# Mutating a minibinder against a phosphatidylethanolamine-binding protein

The target, a phosphatidylethanolamine-binding protein from Pseudomonadota: MPSIIPRITGIAIMAIASTVASAATFHLSSPQTPGGHFLPAQTLSASYGFGCHGGNLSPEFQWSHPPAGTKSFALNIFDKDAPTGMGWIQWQVVNIPGNQLTLPTGFSHQPQNTANGILETRTDYGVAGYAGPCPPSGQLHHYVVTLTALKVAQLPGISAASTPAMVGYMVNANALGKTQLTITAQR

The starting binder, 89 residues long: MDRLSDEEREEVEERLEAMRRLTRVFQSAPSGDPSDPEFREEFREAFARARGLAFELFELLGGDPDPGSEADLERLGRAMARAYHALSS

Folding the sequences together gives this model.
């Protein structure tokens, strides 16, 4: 029986260095809440009459890597733990320009914001503008911040008077992608 | 409302009146007992109905409510806020 002599060709095992390029994803952050909690300055002010004494200062938000084709953004803040059966909309901002990647601290309630086409719409308090957290004493509430990238430069048929449900409908109808973070408050 | 048919104007007014009734319901919440489960359940249904009425009104008005409808929406929202905070005590 002839034995087959295989010539051992030295197989150089090349370690294929798989460079896992982390695909950059649509990401939202709030530099002022790195611990995941609202600051006292960001909580509801006494002028609302519900026993909170905060500064009502809207947080800074930053985002990156929006989906291709993004023409504008919408941001909302939603208390999912409000004892209403439907949560509570604290803030709604729409028509944020597609080349804008931040909202600065104290953005809300500034008259100059309408000059950029940015629109603050009606909250569940019945008025537009940032309304900071005021959870019941001793309750921890989770506030979901949602940033939606939109395929239109301006939401059709939306005004400052538009209700939270209508804005939510129009945002979802024009969405390219969403990113979220959760911020908590307890008093 | 200038561009609405007579039928559409009637549908708007029906919803505004329903919203005014709900506004009065929410305004009663501070006088209620927040520990009563039936009281709390009544307001959960009221919140859901109020949001539905506001959405229906917005559809009828084409997203541009007249000043009277805006005032009713604001009053409703303020009353809802009072109820929310009363239920939270």
């Amino acid at each position: 029986m002839p034995s087959i002599i295989p010539r051992i060709t030295g197989i150089a095992i090349m370690a294929i260095a798989s460079t896992v390029a982390s695909a950059a994803t649509f990401h939202l952050s709030s530099p002022q809440t790195p611990g995941g909690h609202f600051l006292p300055a960001q909580t509801l002010s006494a002028s609302y009459g519900f026993g909170c004494h905060g500064g009502n200062l809207s947080p800074e938000f930053q985002w990156s890597h929006p989906p291709a084709g993004t023409k504008s953004f919408a941001l909302n803040i939603f208390d999912k733990d409000a004892p209403t059966g439907m949560g509570w909309i604290q803030w709604q901002v729409v028509n944020i320009p597609g080349n804008q990647l931040t909202l600065p601290t104290g953005f809300s309630h500034q008259p100059q914001n309408t000059a950029n086409g940015i629109l603050e719409t009606r909250t569940d308090y019945g008025v537009a503008g940032y309304a900071g957290p005021c959870p019941p004493s001793g309750q921890l509430h989770h506030y979901v911040v949602t940033l939606t990238a939109l395929k239109v430069a301006q939401l059709p048929g939306i005004s400052a008077a538009s209700t939270p449900a209508m804005v939510g409908y129009m945002v979802n109808a024009n969405a390219l992608g969403k990113t979220q973070l959760t911020i908590t408050a307890q008093r | 409302m200038d561009r609405l048919s007579d039928e559409e104007r009637e549908e708007v007014e029906e919803r505004l009146e329903a919203m005014r009734r709900l506004t009065r319901v929410f305004q009663s919440a501070p006088s209620g007992d927040p520990s009563d489960p039936e009281f709390r359940e009544e307001f959960r249904e009221a919140f859901a109905r109020a949001r539905g009425l506001a959405f229906e009104l917005f559809e009828l008005l084409g997203g541009d409510p007249d000043p009277g409808s805006e005032a009713d929406l604001e009053r409703l929202g303020r009353a809802m806020a009072r109820a929310y905070h009363a239920l939270s005590s």

The binder meets the target with its second and third helices and the loop between them. Target Phe50, Met86, Trp88 and Tyr125 offer a largely hydrophobic surface, with Asp79 and Arg122 as charged neighbors. A second patch runs from target Ala161 to Tyr169. All structures here are computed models, and all binding outcomes are predictions rather than measurements.

## Trial 1

Isoleucine goes in place of binder loop residue Pro65, which touches target Ala161, and asparagine in place of helix 3's Leu73, which lies against target Arg122 and Thr163. With these mutations, the binder is predicted to bind far less strongly.

No reliable pose emerges. Losing proline's rigidity or leucine's nonpolar packing could be responsible. The starting design remains the running best.

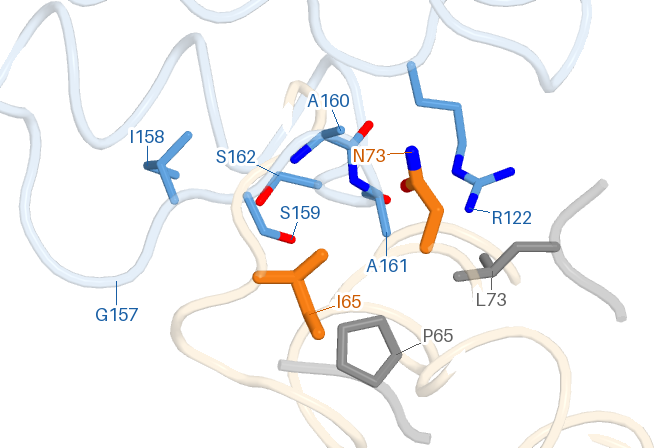
Ile65 and Asn73 overlaid on the earlier pose near target Arg122 and Ala161, with old side chains gray, new ones orange and target residues blue. Here and below, any dashes link polar atoms that lie close in one sampled model; the description keeps to bonds found in a majority of the models.

## Trial 2

Asparagine replaces Gly62, a loop residue without a steady target contact, and phenylalanine replaces helix 3's Leu87, which grazes target Pro83. The predicted effect is weaker binding.

Phe87 rests on Pro83, while Asn62 finds no partner. Binder Arg51 gains a backbone hydrogen bond at target Gly87, and binder Phe47 leaves target Met86. These contacts do not explain the decline, and both mutations are dropped.

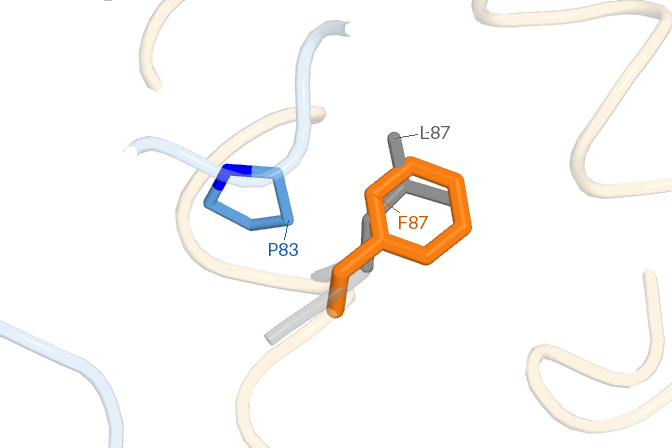
Phenylalanine in place of Leu87, beside target Pro83.

## Trial 3

Lysine replaces helix 2's Arg51, which lies against target Met86 and hydrogen-bonds to its backbone. Threonine replaces helix 3's Glu74, which touches target Val127. Compared with the running best, the pair is predicted to enhance affinity.

Lys51 gives up the hydrogen bond but touches both Met86 and target Ala165, while Thr74 hydrogen-bonds to target Arg122. Shorter side chains may fit better here, though neither is tested alone. Both are carried forward.

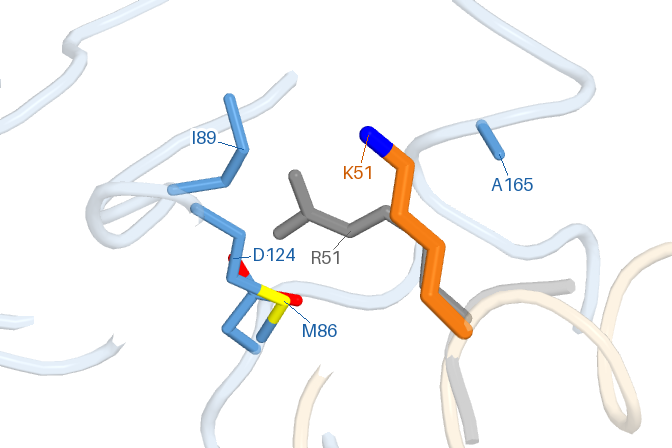
Lysine in place of Arg51, near target Met86, Asp124 and Ala165.

## Trial 4

Aspartate replaces helix 2's Phe58, which contacts target Ser162 and Met166, and phenylalanine replaces Pro65, beside target Ala161. Tyrosine replaces helix 3's His85, which touches target Phe50 and Cys134 and hydrogen-bonds to Tyr125. This variant is predicted to lose much of its affinity.

Its placement is uncertain, and it is discarded. Tyrosine may be too long for histidine's niche, but either other mutation could be the cause.

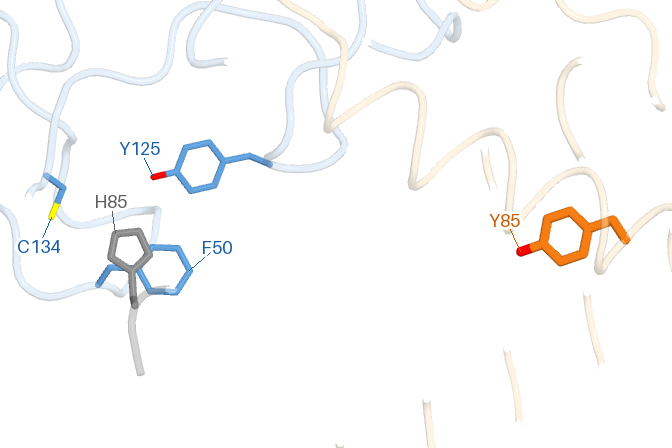
Tyrosine in place of His85, overlaid on the earlier pose near target Phe50, Tyr125 and Cys134.

## Trial 5

Aspartate replaces helix 2's Phe55, which touches target Ala165 and Met166, and tyrosine replaces Leu73, against target Arg122. Glutamate replaces helix 3's Tyr84, which hydrogen-bonds to target Asp79 amid Ala82, Pro83, Thr84 and Trp88. Swapped into the running best, these mutations severely impair predicted binding.

The model settles on no clear pose. Two packing rings become acids, one probably facing Asp79's like charge. None is kept.

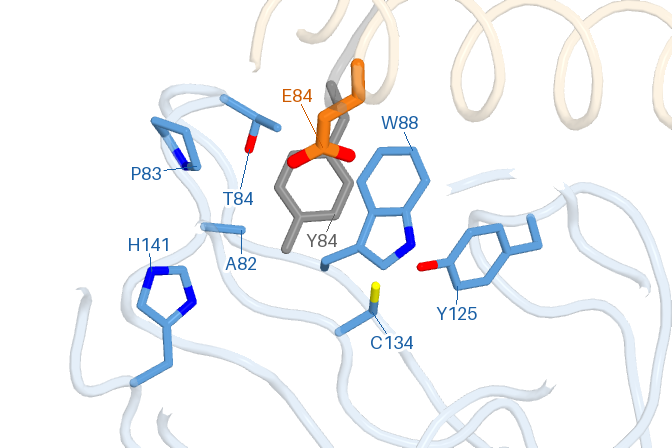
Glutamate in place of Tyr84, overlaid on the earlier pose near target Pro83, Trp88 and His141.

## Trial 6

Tryptophan replaces helix 2's Phe47, which contacts target Thr84, Met86 and Trp88. Glutamine replaces helix 3's Glu70, beside target Ala161, and arginine replaces Tyr84, the partner of target Asp79. In their presence, modeled binding appears greatly diminished.

There is no trustworthy pose, and the set is dropped. Arginine could complement Asp79 but may not reproduce a ring's packing, and Trp47 may crowd its neighbors.

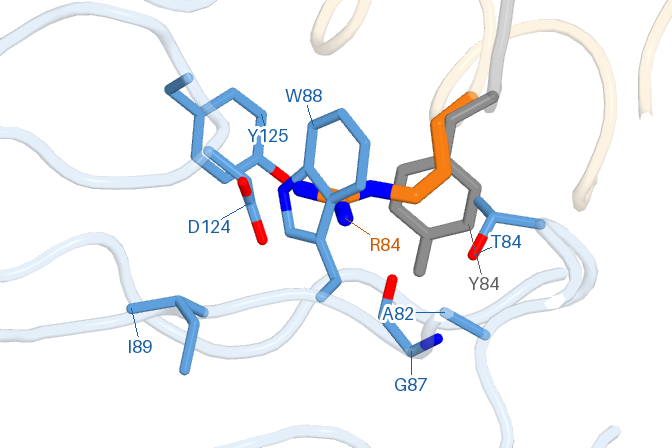
Arginine in place of Tyr84, overlaid on the earlier pose near target Thr84, Trp88 and Asp124.

## Trial 7

Histidine replaces helix 2's Arg40, which brushes target Pro83, and alanine replaces loop residue Gly63, in marginal contact with target Gly157 and Ser162. So mutated, the binder is expected to bind far less strongly.

It has no dependable pose and is set aside. Such faint contacts explain little, although the loop may need a backbone shape that favors glycine.

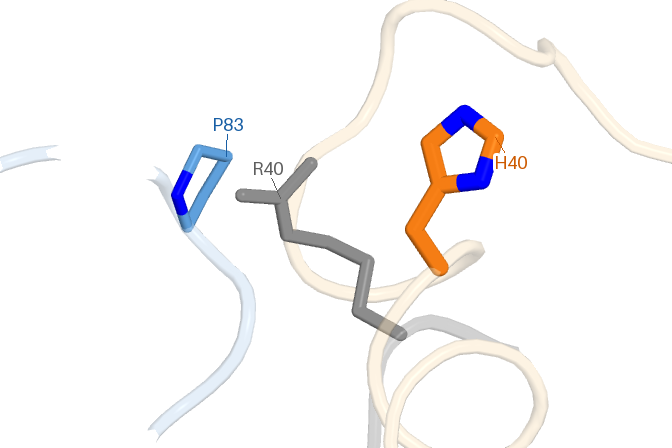
Histidine in place of Arg40, overlaid on the earlier pose beside target Pro83.

## Trial 8

In helix 3, aspartate replaces Glu70, which touches target Ala161, and glycine replaces Ser88, which touches target Pro136. The predicted effect is stronger binding.

Asp70 forms a salt bridge with target Arg122, and Gly88's backbone hydrogen-bonds to target Gln139. Binder Pro65 shifts from Ala161 to target Met166, which binder Phe55 leaves. The shorter acid may position its charge better, though the credit cannot be divided. Both mutations join the running best.

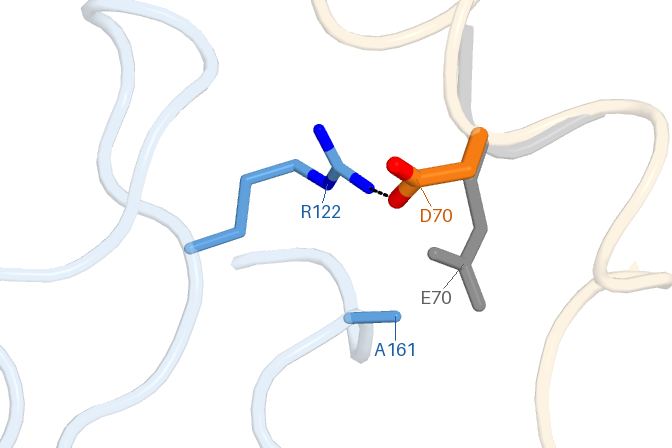
Aspartate in place of Glu70, with target Arg122 and Ala161.

## Trial 9

Aspartate replaces Phe58, now against target Met166 and Tyr169, and phenylalanine replaces Pro65, also against Met166. Arginine replaces helix 3's Met80, which rests on target Trp88. Relative to the running best, the trio is predicted to reduce affinity sharply.

No convincing pose results, and nothing is kept. Disturbing both patches at once, with a positive charge entering the nonpolar packing at Trp88, may be too costly.

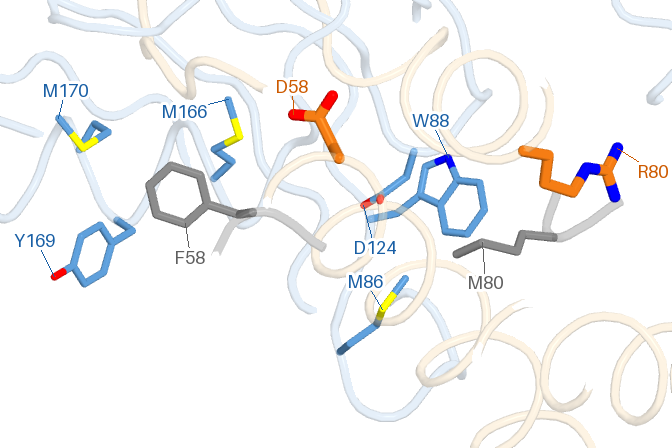
Arg80 and Asp58 overlaid on the earlier pose near target Trp88, Met166 and Tyr169.

## Trial 10

Histidine replaces loop residue Asp64, which touches target Ile158 and hydrogen-bonds to Ser159 and Ser162. Asparagine replaces Leu87, at the edge of target Pro83. The variant suffers a large predicted loss of affinity.

It cannot be placed reliably and is dropped. Histidine probably cannot match the compact carboxylate's hydrogen bonds, and asparagine may weaken helix 3.

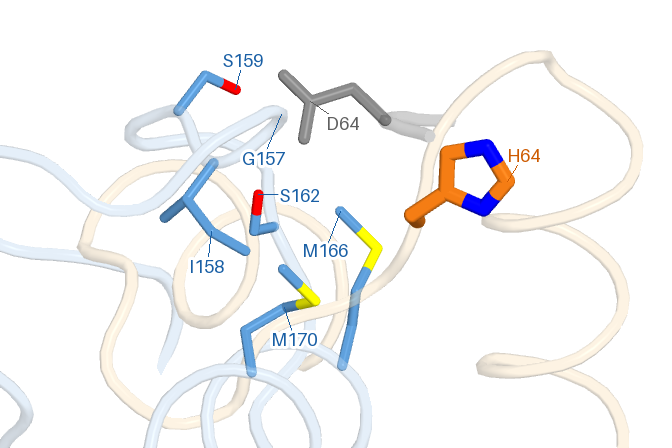
Histidine in place of Asp64, overlaid on the earlier pose near target Ser159 and Ser162.

## Trial 11

Threonine replaces Ser5, a loop residue with no steady target contact, and aspartate replaces Phe58, against target Met166 and Tyr169. Introduced into the running best, the pair badly impairs predicted binding.

The pose is unresolved, and neither is retained. Position 58 is the likelier cause: in this sequence, nothing seems to compensate for the lost ring.

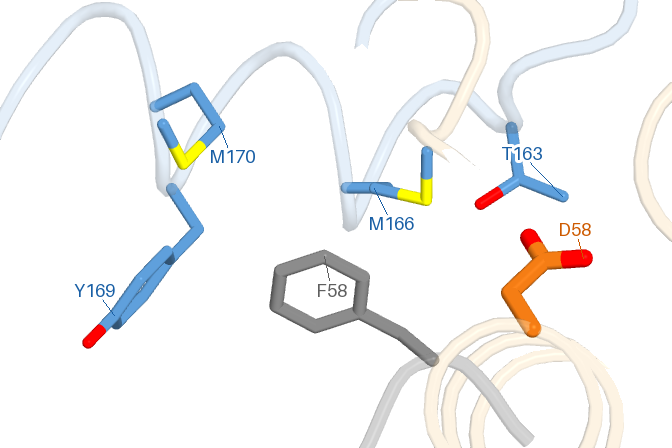
Aspartate in place of Phe58, overlaid on the earlier pose near target Thr163, Met166 and Tyr169.

## Trial 12

Isoleucine replaces Phe58, against target Met166 and Tyr169, and glutamine replaces helix 3's Ala81, nestled among target Phe50, Trp88 and Tyr125. With both present, predicted binding appears much diminished.

Ile58 touches target Ala161 and Met166, and Gln81 keeps the same aromatic neighbors. Binder Phe47 loses Trp88, and binder Leu73 loses target Thr163. Glutamine's bulk may pry the surfaces apart, though Ile58 could contribute. Both are discarded.

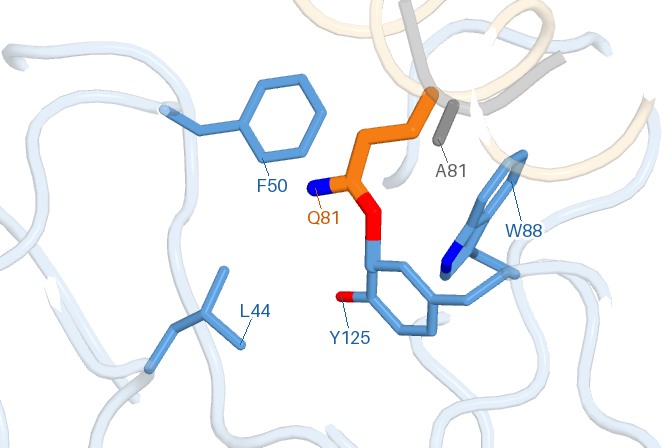
Glutamine in place of Ala81, among target Phe50, Trp88 and Tyr125.

## Trial 13

In helix 3, lysine replaces Leu73, against target Arg122 and Thr163, and isoleucine replaces Arg78, which skims target Tyr125. Given these mutations, the binder is expected to bind much less strongly.

No credible pose is found, and both are dropped. Lysine may repel Arg122, but asparagine and tyrosine also accompanied predicted losses here, suggesting that leucine's nonpolar shape matters.

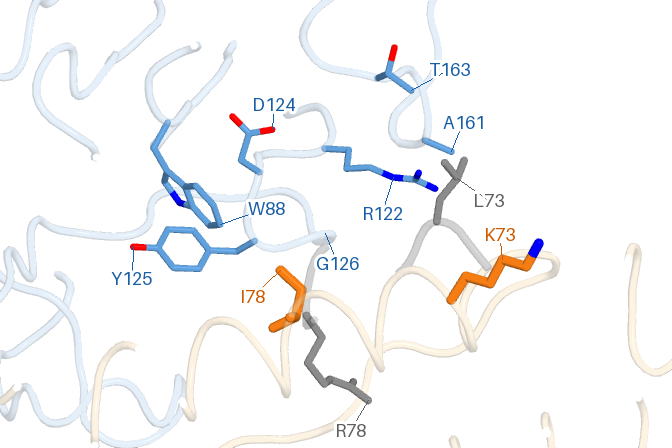
Ile78 and Lys73, near target Arg122, Tyr125 and Thr163.

## Trial 14

Valine replaces Phe55, now touching target Tyr169, and alanine replaces Met80, on target Trp88. The predicted effect is far weaker binding.

The complex has no well-defined pose. Both side chains stay nonpolar but shrink, probably leaving gaps. The running best stands.

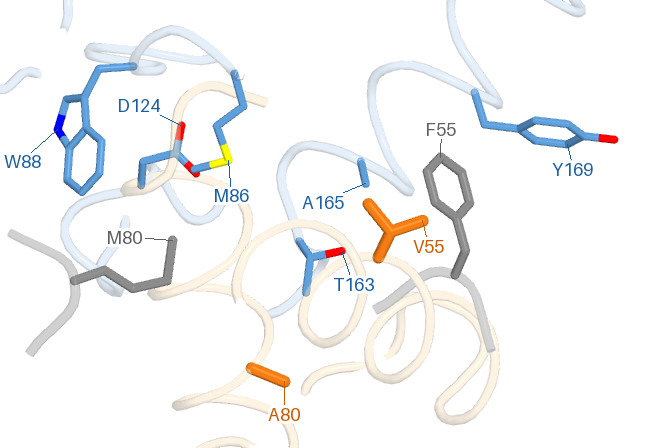
Val55 and Ala80 overlaid on the earlier pose near target Trp88 and Tyr169.

## Trial 15

Glutamine replaces Asp64, which hydrogen-bonds to target Ser159 and Ser162, and tryptophan replaces Tyr84, which hydrogen-bonds to target Asp79. Against the running best, the pair is predicted to reduce affinity.

Gln64 makes no steady contact. Trp84 preserves tyrosine's packing and reaches target Pro136, but lacks the bond to Asp79. The lost hydrogen bonds may outweigh a new one from binder His85 to target Cys134's backbone. Neither mutation is kept.

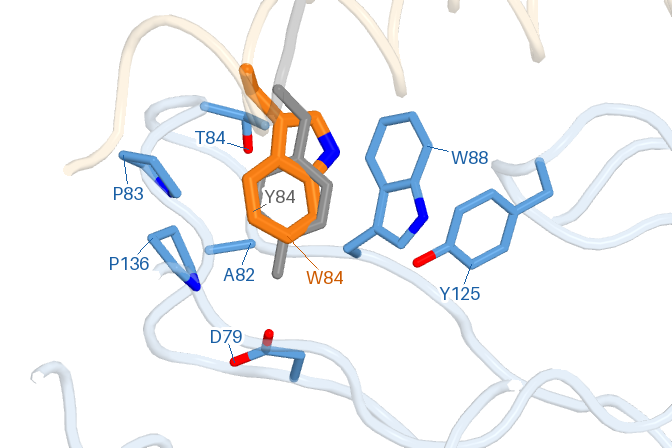
Tryptophan in place of Tyr84, near target Asp79, Trp88 and Pro136.

## Trial 16

In helix 2, valine replaces Phe39, which has no steady target contact. Glutamate replaces Ala54, on target Thr163, and aspartate replaces Phe58, against target Met166 and Tyr169. This variant gains predicted affinity.

Asp58 hydrogen-bonds to Thr163's side chain and backbone while still touching Met166. Glu54 retains Thr163 but approaches the like charge of target Asp124, which now forms a salt bridge with binder Lys51. Val39 still has no steady contact. Asp58 accompanied large predicted losses earlier, so its fit probably depends on Glu54, Val39 or both. All three are kept.

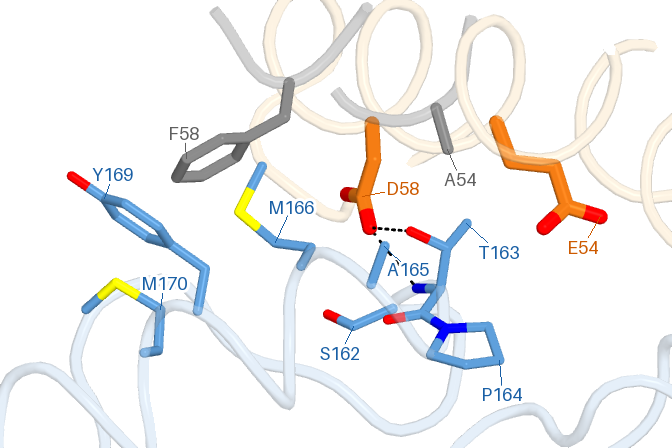
Asp58 and Glu54, near target Thr163, Met166 and Tyr169.

## The final design

Trial 16 gives the best design overall, combining Val39, Lys51, Glu54, Asp58, Asp70, Thr74 and Gly88. It has a confidently modeled interface and is predicted to bind far more strongly than the start.

Its sequence: MDRLSDEEREEVEERLEAMRRLTRVFQSAPSGDPSDPEVREEFREAFARAKGLEFELDELLGGDPDPGSDADLTRLGRAMARAYHALGS

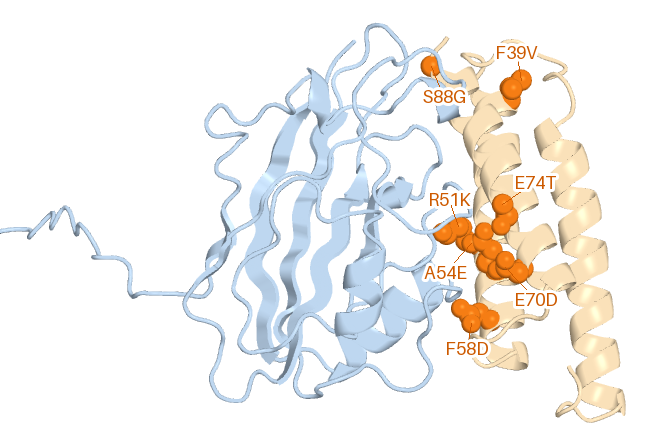
The final complex, with the target pale blue, the binder pale orange and side chains that differ from the start as orange spheres.

## What this target wants

The predictions favor close packing around target Trp88, supplied by binder Phe47, Met80, a small Ala81 and Tyr84, whose hydroxyl also reaches target Asp79. Binder His85 adds packing and a hydrogen bond to target Tyr125. At the other patch, they favor a large nonpolar Phe55 against target Ala165 and Met166, and leucine at binder position 73.

Around this packing, they favor well-placed polar groups: binder Asp70 and Thr74 for target Arg122, Lys51 for target Asp124, and Asp58 for target Thr163, the last only alongside Glu54 and Val39.

They discourage charged or smaller residues at binder positions 55 and 80, charge at 73 or 84, extra bulk at 81, and replacing the loop's Gly63, Asp64 or Pro65. Every trial combines mutations, so each of these preferences is an inference from groups of changes.